Interviewer: What surface of the target does this binder cover?

Designer: The target is a bacterial response regulatory domain-containing protein, possibly just one domain of it. The binder, a 78-residue minibinder with three helices, covers a helical face and the loops beside it, where hydrophobic side chains lie among polar and charged ones. Every structure and every effect on binding discussed here comes from computation, with no experimental measurement behind it.

Interviewer: The target sequence is: MAKILVVEDNENNTTLVRDILTLHGHEIIEAKNGEEGVKMAREAKPDLILMDIQMPVMDGFTAAKALRADPATKDIKIVGVTSYAMKGDKEKVLAAGFDLYIAKPINTRELPAQIKELLAKK

The starting binder is: SIEEDIKELRRLYDELIEAIENGDDDADEKFDRFQKFYNEVFSSGNPEIARIYRKGAVAFYRYEEKMEEEKEKKKENQ

A model of the two together, with the target as the first chain:
């Protein structure tokens, strides 16, 4: 069981992820943009952040950089979710400090195992 | 069309649910087909497509959980 912050502006995507991960025993907290996500990460200190990279207000790259710069949140696992699965996008995501990259649409059969494996590291 | 996509996804959902309810051993294959078609049509952003997929994903998770519980009960009875 882990506390997972989902940062996503699309309600359908958030509902899908919440339903699947809650069924796997996780506690889900939600933010609708990167700025709210960074604030909630500092306050709630989740074990993992699942973050859409392409968001209005503050994109996921800017949010990830802010989290890595703050000692209170710098070690939180961050999974980037994006509609772009091009080679350059993956390398850019990992270089920005994300621990894992997942292309949309999210594979609901694979996602829980990917999260469990990442949480087990360090 | 979006209407045709909704109809096809619902058909694949129905096949998945039938396989789960009848105890068919091809429920995994039915979910894979369901997932593959969703991957082709999710970009429309249509709420009904999203709703049908979510229902199927939850139903398949509960099926997998039930099968795992039945394996554990068989081990305990041996």
């Amino acid at each position: 069981m882990a506390k997972i912050l989902v940062v996503e502006d699309n309600e359908n995507n958030t509902t899908l992820v919440r339903d699947i991960l809650t069924l796997h025993g996780h506690e889900i907290i939600e933010a609708k943009n990167g700025e709210e996500g960074v604030k909630m990460a500092r306050e709630a200190k989740p074990d993992l952040i699942l973050m859409d990279i392409q968001m209005p207000v503050m994109d996921g790259f800017t949010a990830a950089k802010a989290l890595r710069a703050d000692p209170a949140t710098k070690d939180i696992k961050i999974v980037g979710v994006t509609s772009y699965a091009m080679k350059g996008d993956k390398e850019k995501v990992l270089a920005a400090g994300f621990d894992l990259y997942i292309a949309k649409p999210i594979n609901t059969r694979e996602l829980p195992a990917q999260i469990k494996e990442l949480l087990a590291k360090k | 069309s979006i209407e045709e996509d909704i109809k096809e996804l619902r058909r694949l959902y129905d096949e998945l649910i039938e396989a789960i309810e009848n105890g068919d051993d091809d429920a995994d294959e039915k979910f894979d087909r369901f997932q593959k078609f969703y991957n082709e049509v999710f970009s429309s952003g249509n709420p009904e497509i999203a709703r049908i997929y979510r229902k199927g994903a939850v139903a398949f998770y509960r099926y997998e959980e039930k099968m795992e519980e039945e394996k554990e009960k068989k081990k305990e009875n041996q």

How do they meet?

Designer: The binder's second helix lies against the target's loop residues Lys104, Pro105 and Arg109. Its third helix runs along the target's Asn12, Thr15, Leu16, Asp19, Leu23 and His24, and also reaches Thr108 and Arg109. Each mutant is compared with the parent, meaning the best design up to that point.

Interviewer: What happens with Y61F and R62M, in the third helix?

Designer: Predicted binding is about the same, so the parent stays. The binder's Phe61 still rests against the target's Leu23 and His24, but lacks the hydroxyl that hydrogen-bonds to the backbone of Leu23. Met62 only grazes that leucine, as the arginine does. The hydrogen bond appears dispensable.

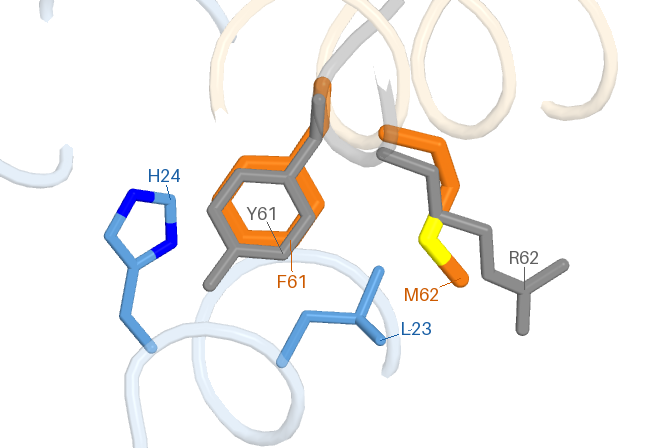
Y61F and R62M beside the target's Leu23 and His24, with old side chains gray, new ones orange and target residues blue. Throughout, dashed lines are the polar contacts of just the one model drawn; the text counts only contacts that most of the models share.

Interviewer: And E21K, in the first helix?

Designer: It leaves predicted binding essentially unchanged and is not kept. The mutation reverses a charge, but neither glutamate nor lysine makes a lasting contact with the target from here.

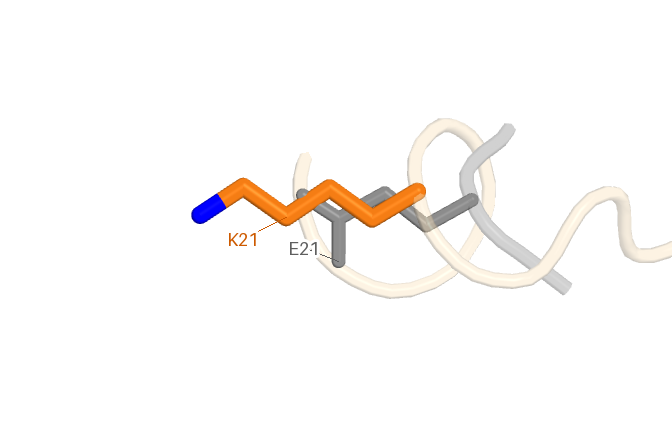
E21K, with no target residue near enough to draw.

Interviewer: What about N39D with R62K?

Designer: This mutant is about as likely to bind as the parent, by the model, and is set aside. In the binder's second helix, Asp39 lies against the target's Pro105 just as the similarly shaped asparagine does. Lys62 loses a faint contact with the target's Leu23. Elsewhere, the binder's Asp28 loses its salt bridge to the target's Arg109, at no evident net cost.

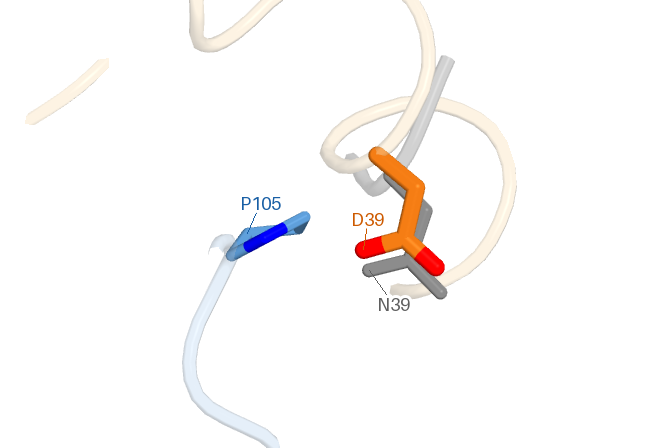
N39D beside the target's Pro105.

Interviewer: How do A50Q and A57K fare?

Designer: The mutant is predicted to bind worse and is dropped. In the parent's third helix, Ala50 sits against the target's Asn12, and Ala57 against its Thr108. The mutant cannot be placed reliably on the target, so its contacts are unknown. Longer side chains may not fit where the helix approaches so closely, though either mutation could be responsible.

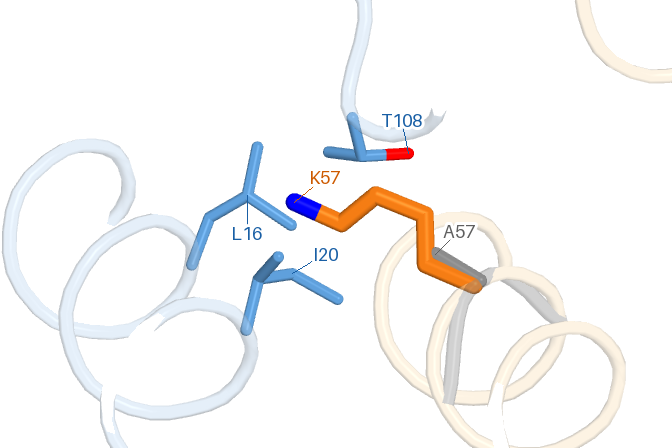
A57K laid onto the parent's pose, with the target's Leu16, Ile20 and Thr108.

Interviewer: What does Y61A do?

Designer: It is predicted to improve binding, and this mutant becomes the parent. The binder gives up the tyrosine's packing against the target's Leu23 and His24, along with its hydrogen bond, and Ala61 only brushes the target's Ile20 and Leu23. Meanwhile, the binder's Arg62 takes over from its Val58 in packing against that leucine. Since the phenylalanine mutant shows no gain, removing the bulky ring may be what lets the helix settle more favorably.

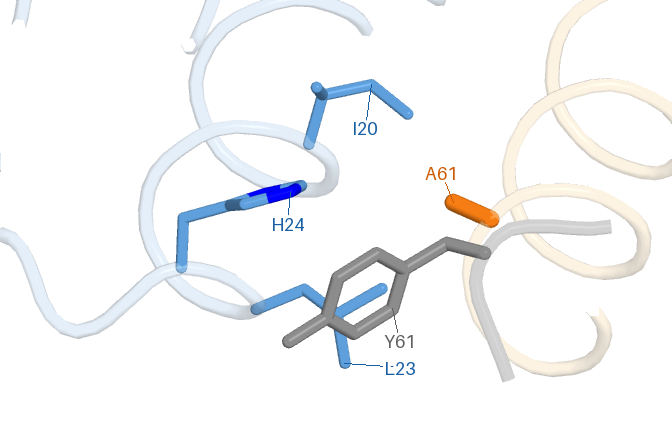
Y61A with the target's Ile20, Leu23 and His24.

Interviewer: And K74L, toward the end of the third helix?

Designer: Predicted binding holds level, and the parent stays. Neither side chain engages the target consistently, so the added hydrophobic surface has no partner there.

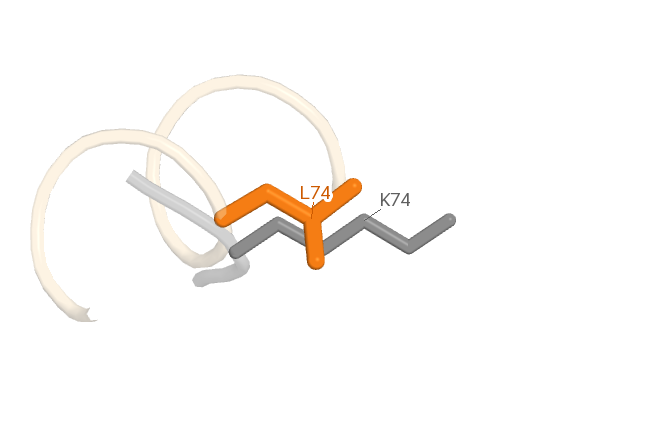
K74L, with no target residue within drawing range.

Interviewer: What comes of F42Y with E65L?

Designer: This mutant is predicted to bind better, and both mutations are carried forward. The binder's Tyr42 keeps an aromatic ring against the target's Lys104 and Pro105. At binder position 65, glutamate scarcely reaches the target's Leu23, whereas leucine packs against both Leu23 and His24. Covering a target leucine with a nonpolar side chain is a plausible source of the gain, but neither mutation is tested alone.

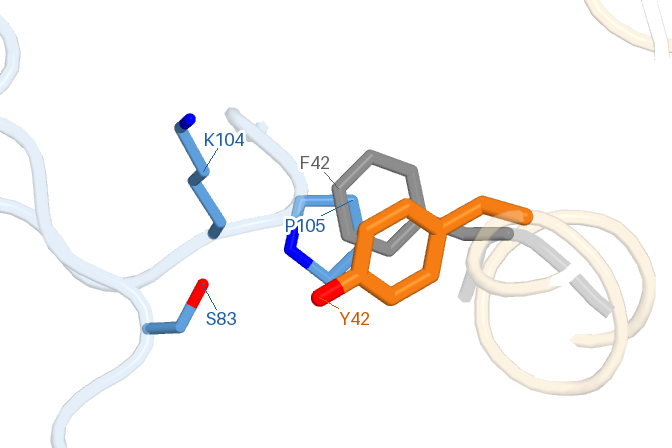
F42Y with the target's Ser83, Lys104 and Pro105.

Interviewer: What about R62K by itself on this parent?

Designer: It makes no appreciable difference to predicted binding, so arginine stays. Both side chains lie against the target's Leu23, presumably through the hydrocarbon stretch that each carries before its charged tip.

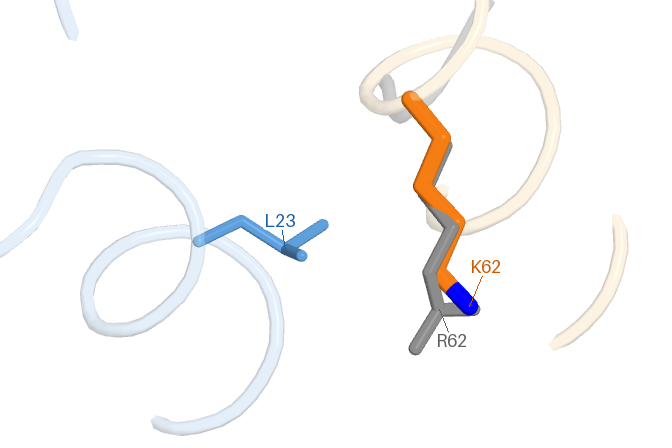
R62K next to the target's Leu23.

Interviewer: And A27V, in the second helix?

Designer: The mutant is predicted to bind about as well as the parent and is not adopted. Valine adds bulk, but like alanine it has no persistent contact with the target.

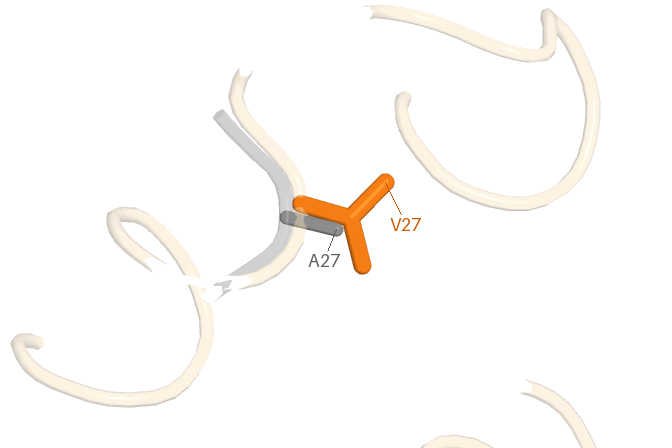
A27V, with no target residue close enough to show.

Interviewer: How about Y42E together with Y53I?

Designer: The pair is predicted to impair binding, so both tyrosines stay. The binder's Glu42 still meets the target's Pro105 but no longer packs against Lys104, despite their opposite charges. The parent's Tyr53 lies against the target's Leu16 and Thr108 and hydrogen-bonds to that threonine, while the shorter isoleucine holds none of these contacts. The rings probably supply reach and broad packing surfaces, although their separate shares are unknown.

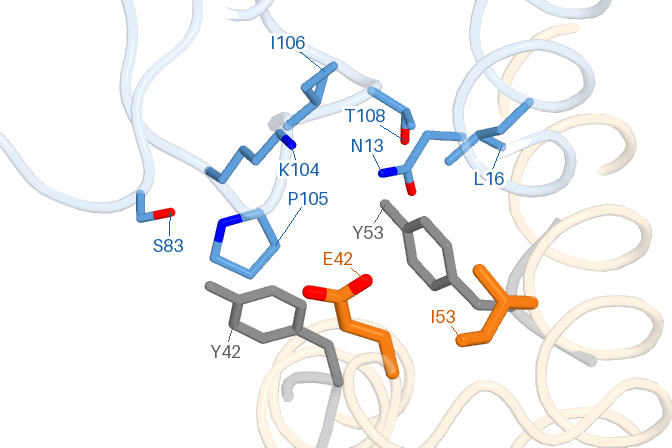
Y42E and Y53I among target residues including Leu16, Lys104, Pro105 and Thr108.

Interviewer: What does N39S change?

Designer: Modelled binding is much the same, and asparagine is retained. The smaller serine still rests on the target's Pro105, which suggests that this contact does not need an amide.

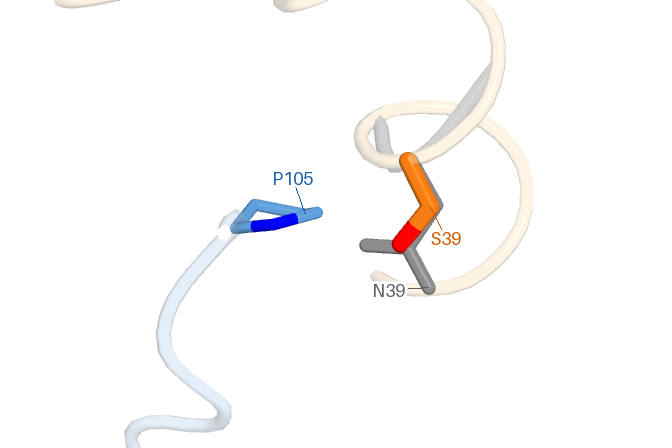
N39S beside the target's Pro105.

Interviewer: And P47D with A61G?

Designer: This mutant is more likely to bind, by the model, and becomes the parent. Early in the binder's third helix, Pro47 only skims the target's Asn12, whereas Asp47 hydrogen-bonds to it. A carboxylate is a good acceptor for an asparagine amide. The binder's Gly61 keeps a light touch on the target's Leu23 and loses the one on Ile20. The new hydrogen bond is an appealing explanation, but further trimming at position 61 could also contribute.

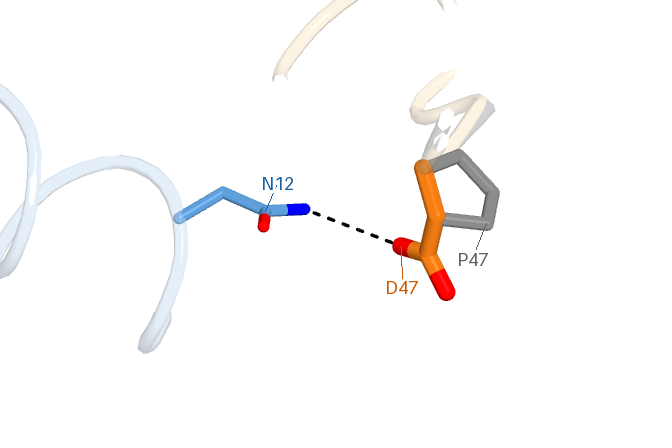
P47D with the target's Asn12.

Interviewer: What about D24S, in the loop after the binder's first helix?

Designer: Predicted binding hardly moves, and the mutation is left behind. It removes a negative charge at a position where neither residue has a stable contact with the target.

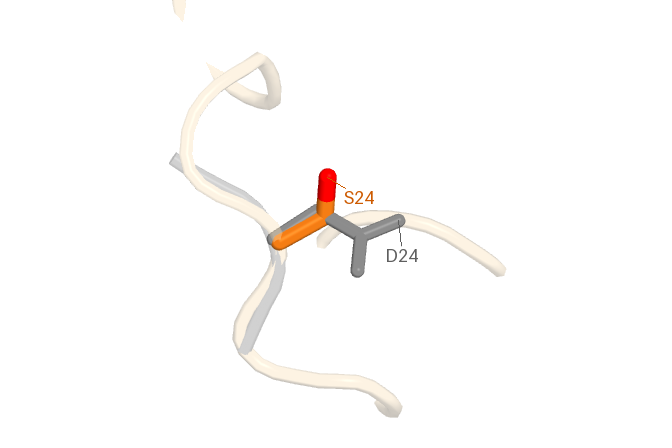
D24S, with no target residue near enough to appear.

Interviewer: What happens when E21K is paired with E68K?

Designer: The pair is predicted to be roughly neutral for binding, so the parent stands. Binder position 21 again stays out of contact. In the third helix, Glu68 has no regular target partner, while Lys68 comes near the target's Lys116. Like charges can repel, but no net penalty shows, perhaps because both side chains are flexible.

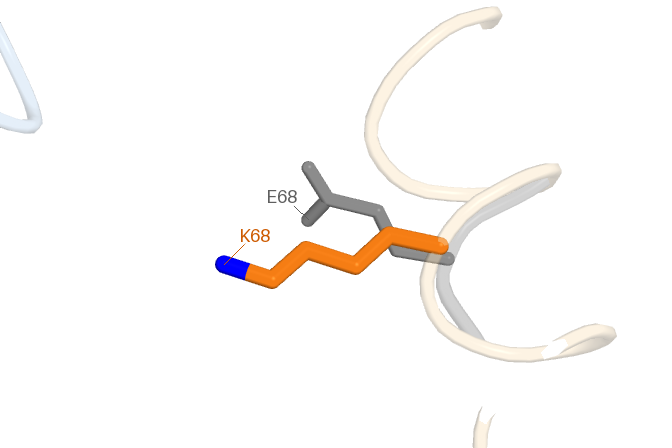
E68K, with no target residue close enough to be drawn.

Interviewer: And Q35E with K75G?

Designer: By the model, binding is about equally likely, and neither is kept. In the binder's second helix, Gln35 grazes the target's Ile106 and Thr108, while Glu35 grazes Asn107 and Thr108. Binder position 75 has no settled contact either way. The binder's Glu64 also stops packing against the target's Arg109, with little apparent consequence.

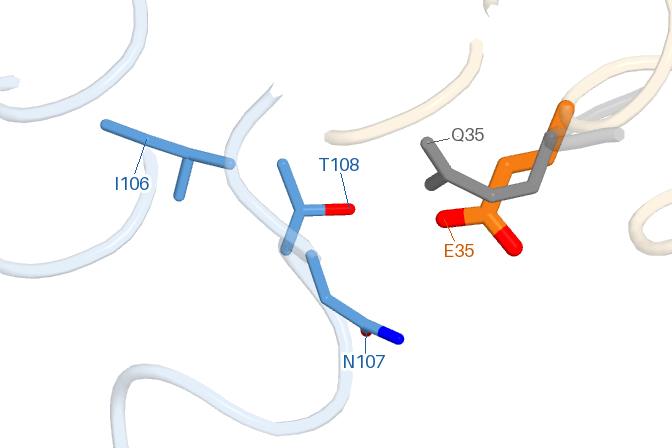
Q35E with the target's Ile106, Asn107 and Thr108.

Interviewer: How does R62K do alongside L65I?

Designer: Predicted binding stays close to that of the parent, which is retained. The binder's Lys62 preserves the contact with the target's Leu23, and Ile65 covers Leu23 and His24 as leucine does. This patch seems to accept either branching pattern.

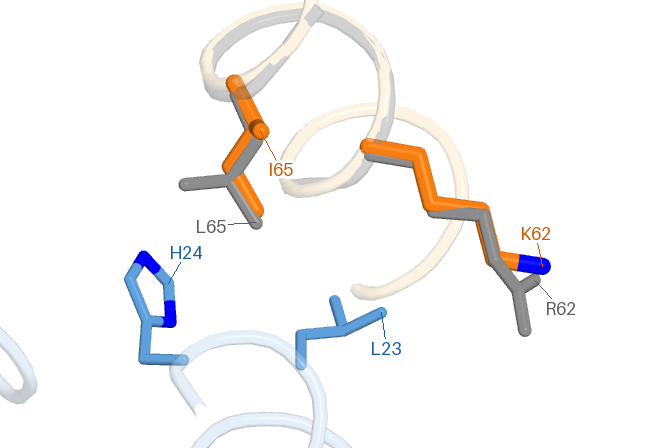
L65I and R62K beside the target's Leu23 and His24.

Interviewer: What about Y53W with R54M?

Designer: The mutant is predicted to bind far worse and is discarded. The binder's Trp53 still lies against the target's Leu16, but loses the tyrosine's packing and hydrogen bond with Thr108. Met54 keeps the arginine's packing against the target's Thr15 and Leu16 but, being uncharged, cannot form its salt bridge with Asp19. The binder's Tyr42 also loses contact with the target's Lys104. Hydrophobic contact alone seems a poor substitute for these polar pairings, though the loss cannot be assigned to one mutation.

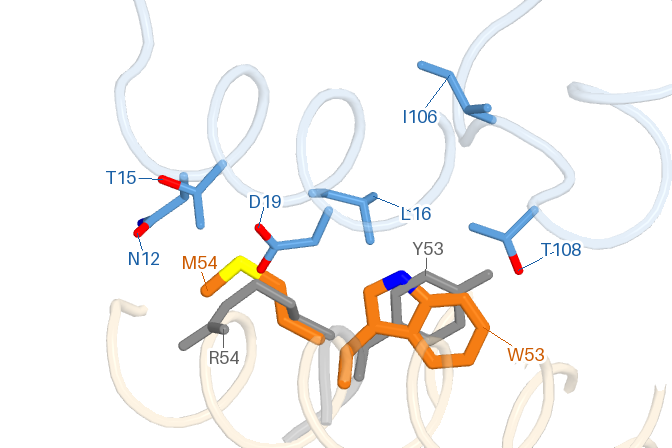
R54M and Y53W among target residues including Thr15, Leu16, Asp19 and Thr108.

Interviewer: And N39E with F60Y?

Designer: There is no real change in predicted binding, so the parent stays. The binder's Glu39 rests on the target's Pro105, as asparagine does. Tyr60 keeps the phenylalanine's packing against the target's Arg109 and adds a hydrogen bond to it, while the binder's Glu64 loses its packing there. Those changes may offset each other, but the contacts do not settle it.

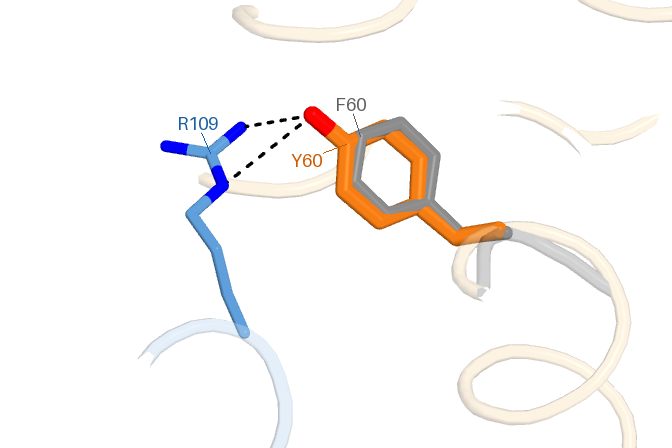
F60Y next to the target's Arg109.

Interviewer: Which design comes out best overall?

Designer: The one carrying F42Y, P47D, E65L and Y61G, which is reached by way of alanine. It is predicted to bind far better than the starting binder, and its interface is modelled with confidence.

Its sequence is: SIEEDIKELRRLYDELIEAIENGDDDADEKFDRFQKFYNEVYSSGNDEIARIYRKGAVAFGRYELKMEEEKEKKKENQ

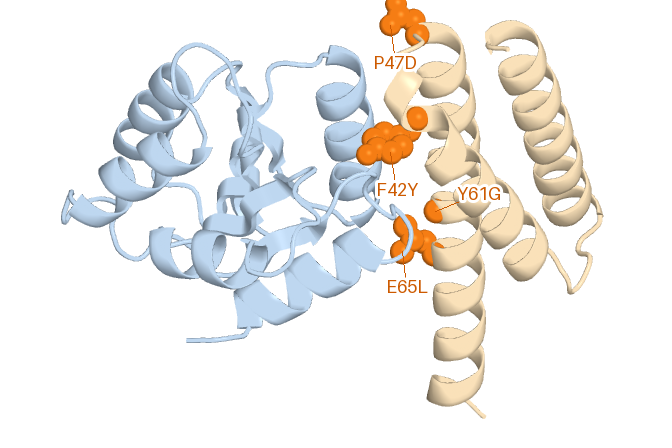
The whole final complex, with the target pale blue, the binder pale orange and side chains that differ from the start as orange spheres.

Interviewer: So what does this target want from a binder?

Designer: At the center, the predictions favor a tyrosine at binder position 53, packing against the target's Leu16 and hydrogen-bonding to Thr108, and an arginine at 54, pairing with the target's Asp19. They also favor an aromatic ring at 42, over the target's Lys104 and Pro105. The evidence for all three comes from double mutants.

The target's Arg109 is modelled in salt bridges with the binder's Asp28, Asp32 and Glu64, with the binder's Phe31 and Phe60 packed against it. Of these, only position 60 is varied, and it tolerates tyrosine, so the importance of this cluster is inferred from the structure.

The predicted gains involve the edges of the site. The favored combination has a hydrogen-bond acceptor at binder position 47 for the target's Asn12, a very small residue at 61, and leucine or isoleucine at 65 over the target's Leu23 and His24. Either arginine or lysine serves at binder position 62, and 39 accepts several polar side chains. Mutations away from the interface bring no predicted benefit.

The predictions argue against keeping a bulky ring at binder position 61, enlarging the alanines at 50 and 57 together, removing the rings at 42 and 53 together, or trading the polar contacts at 53 and 54 for hydrophobic packing alone.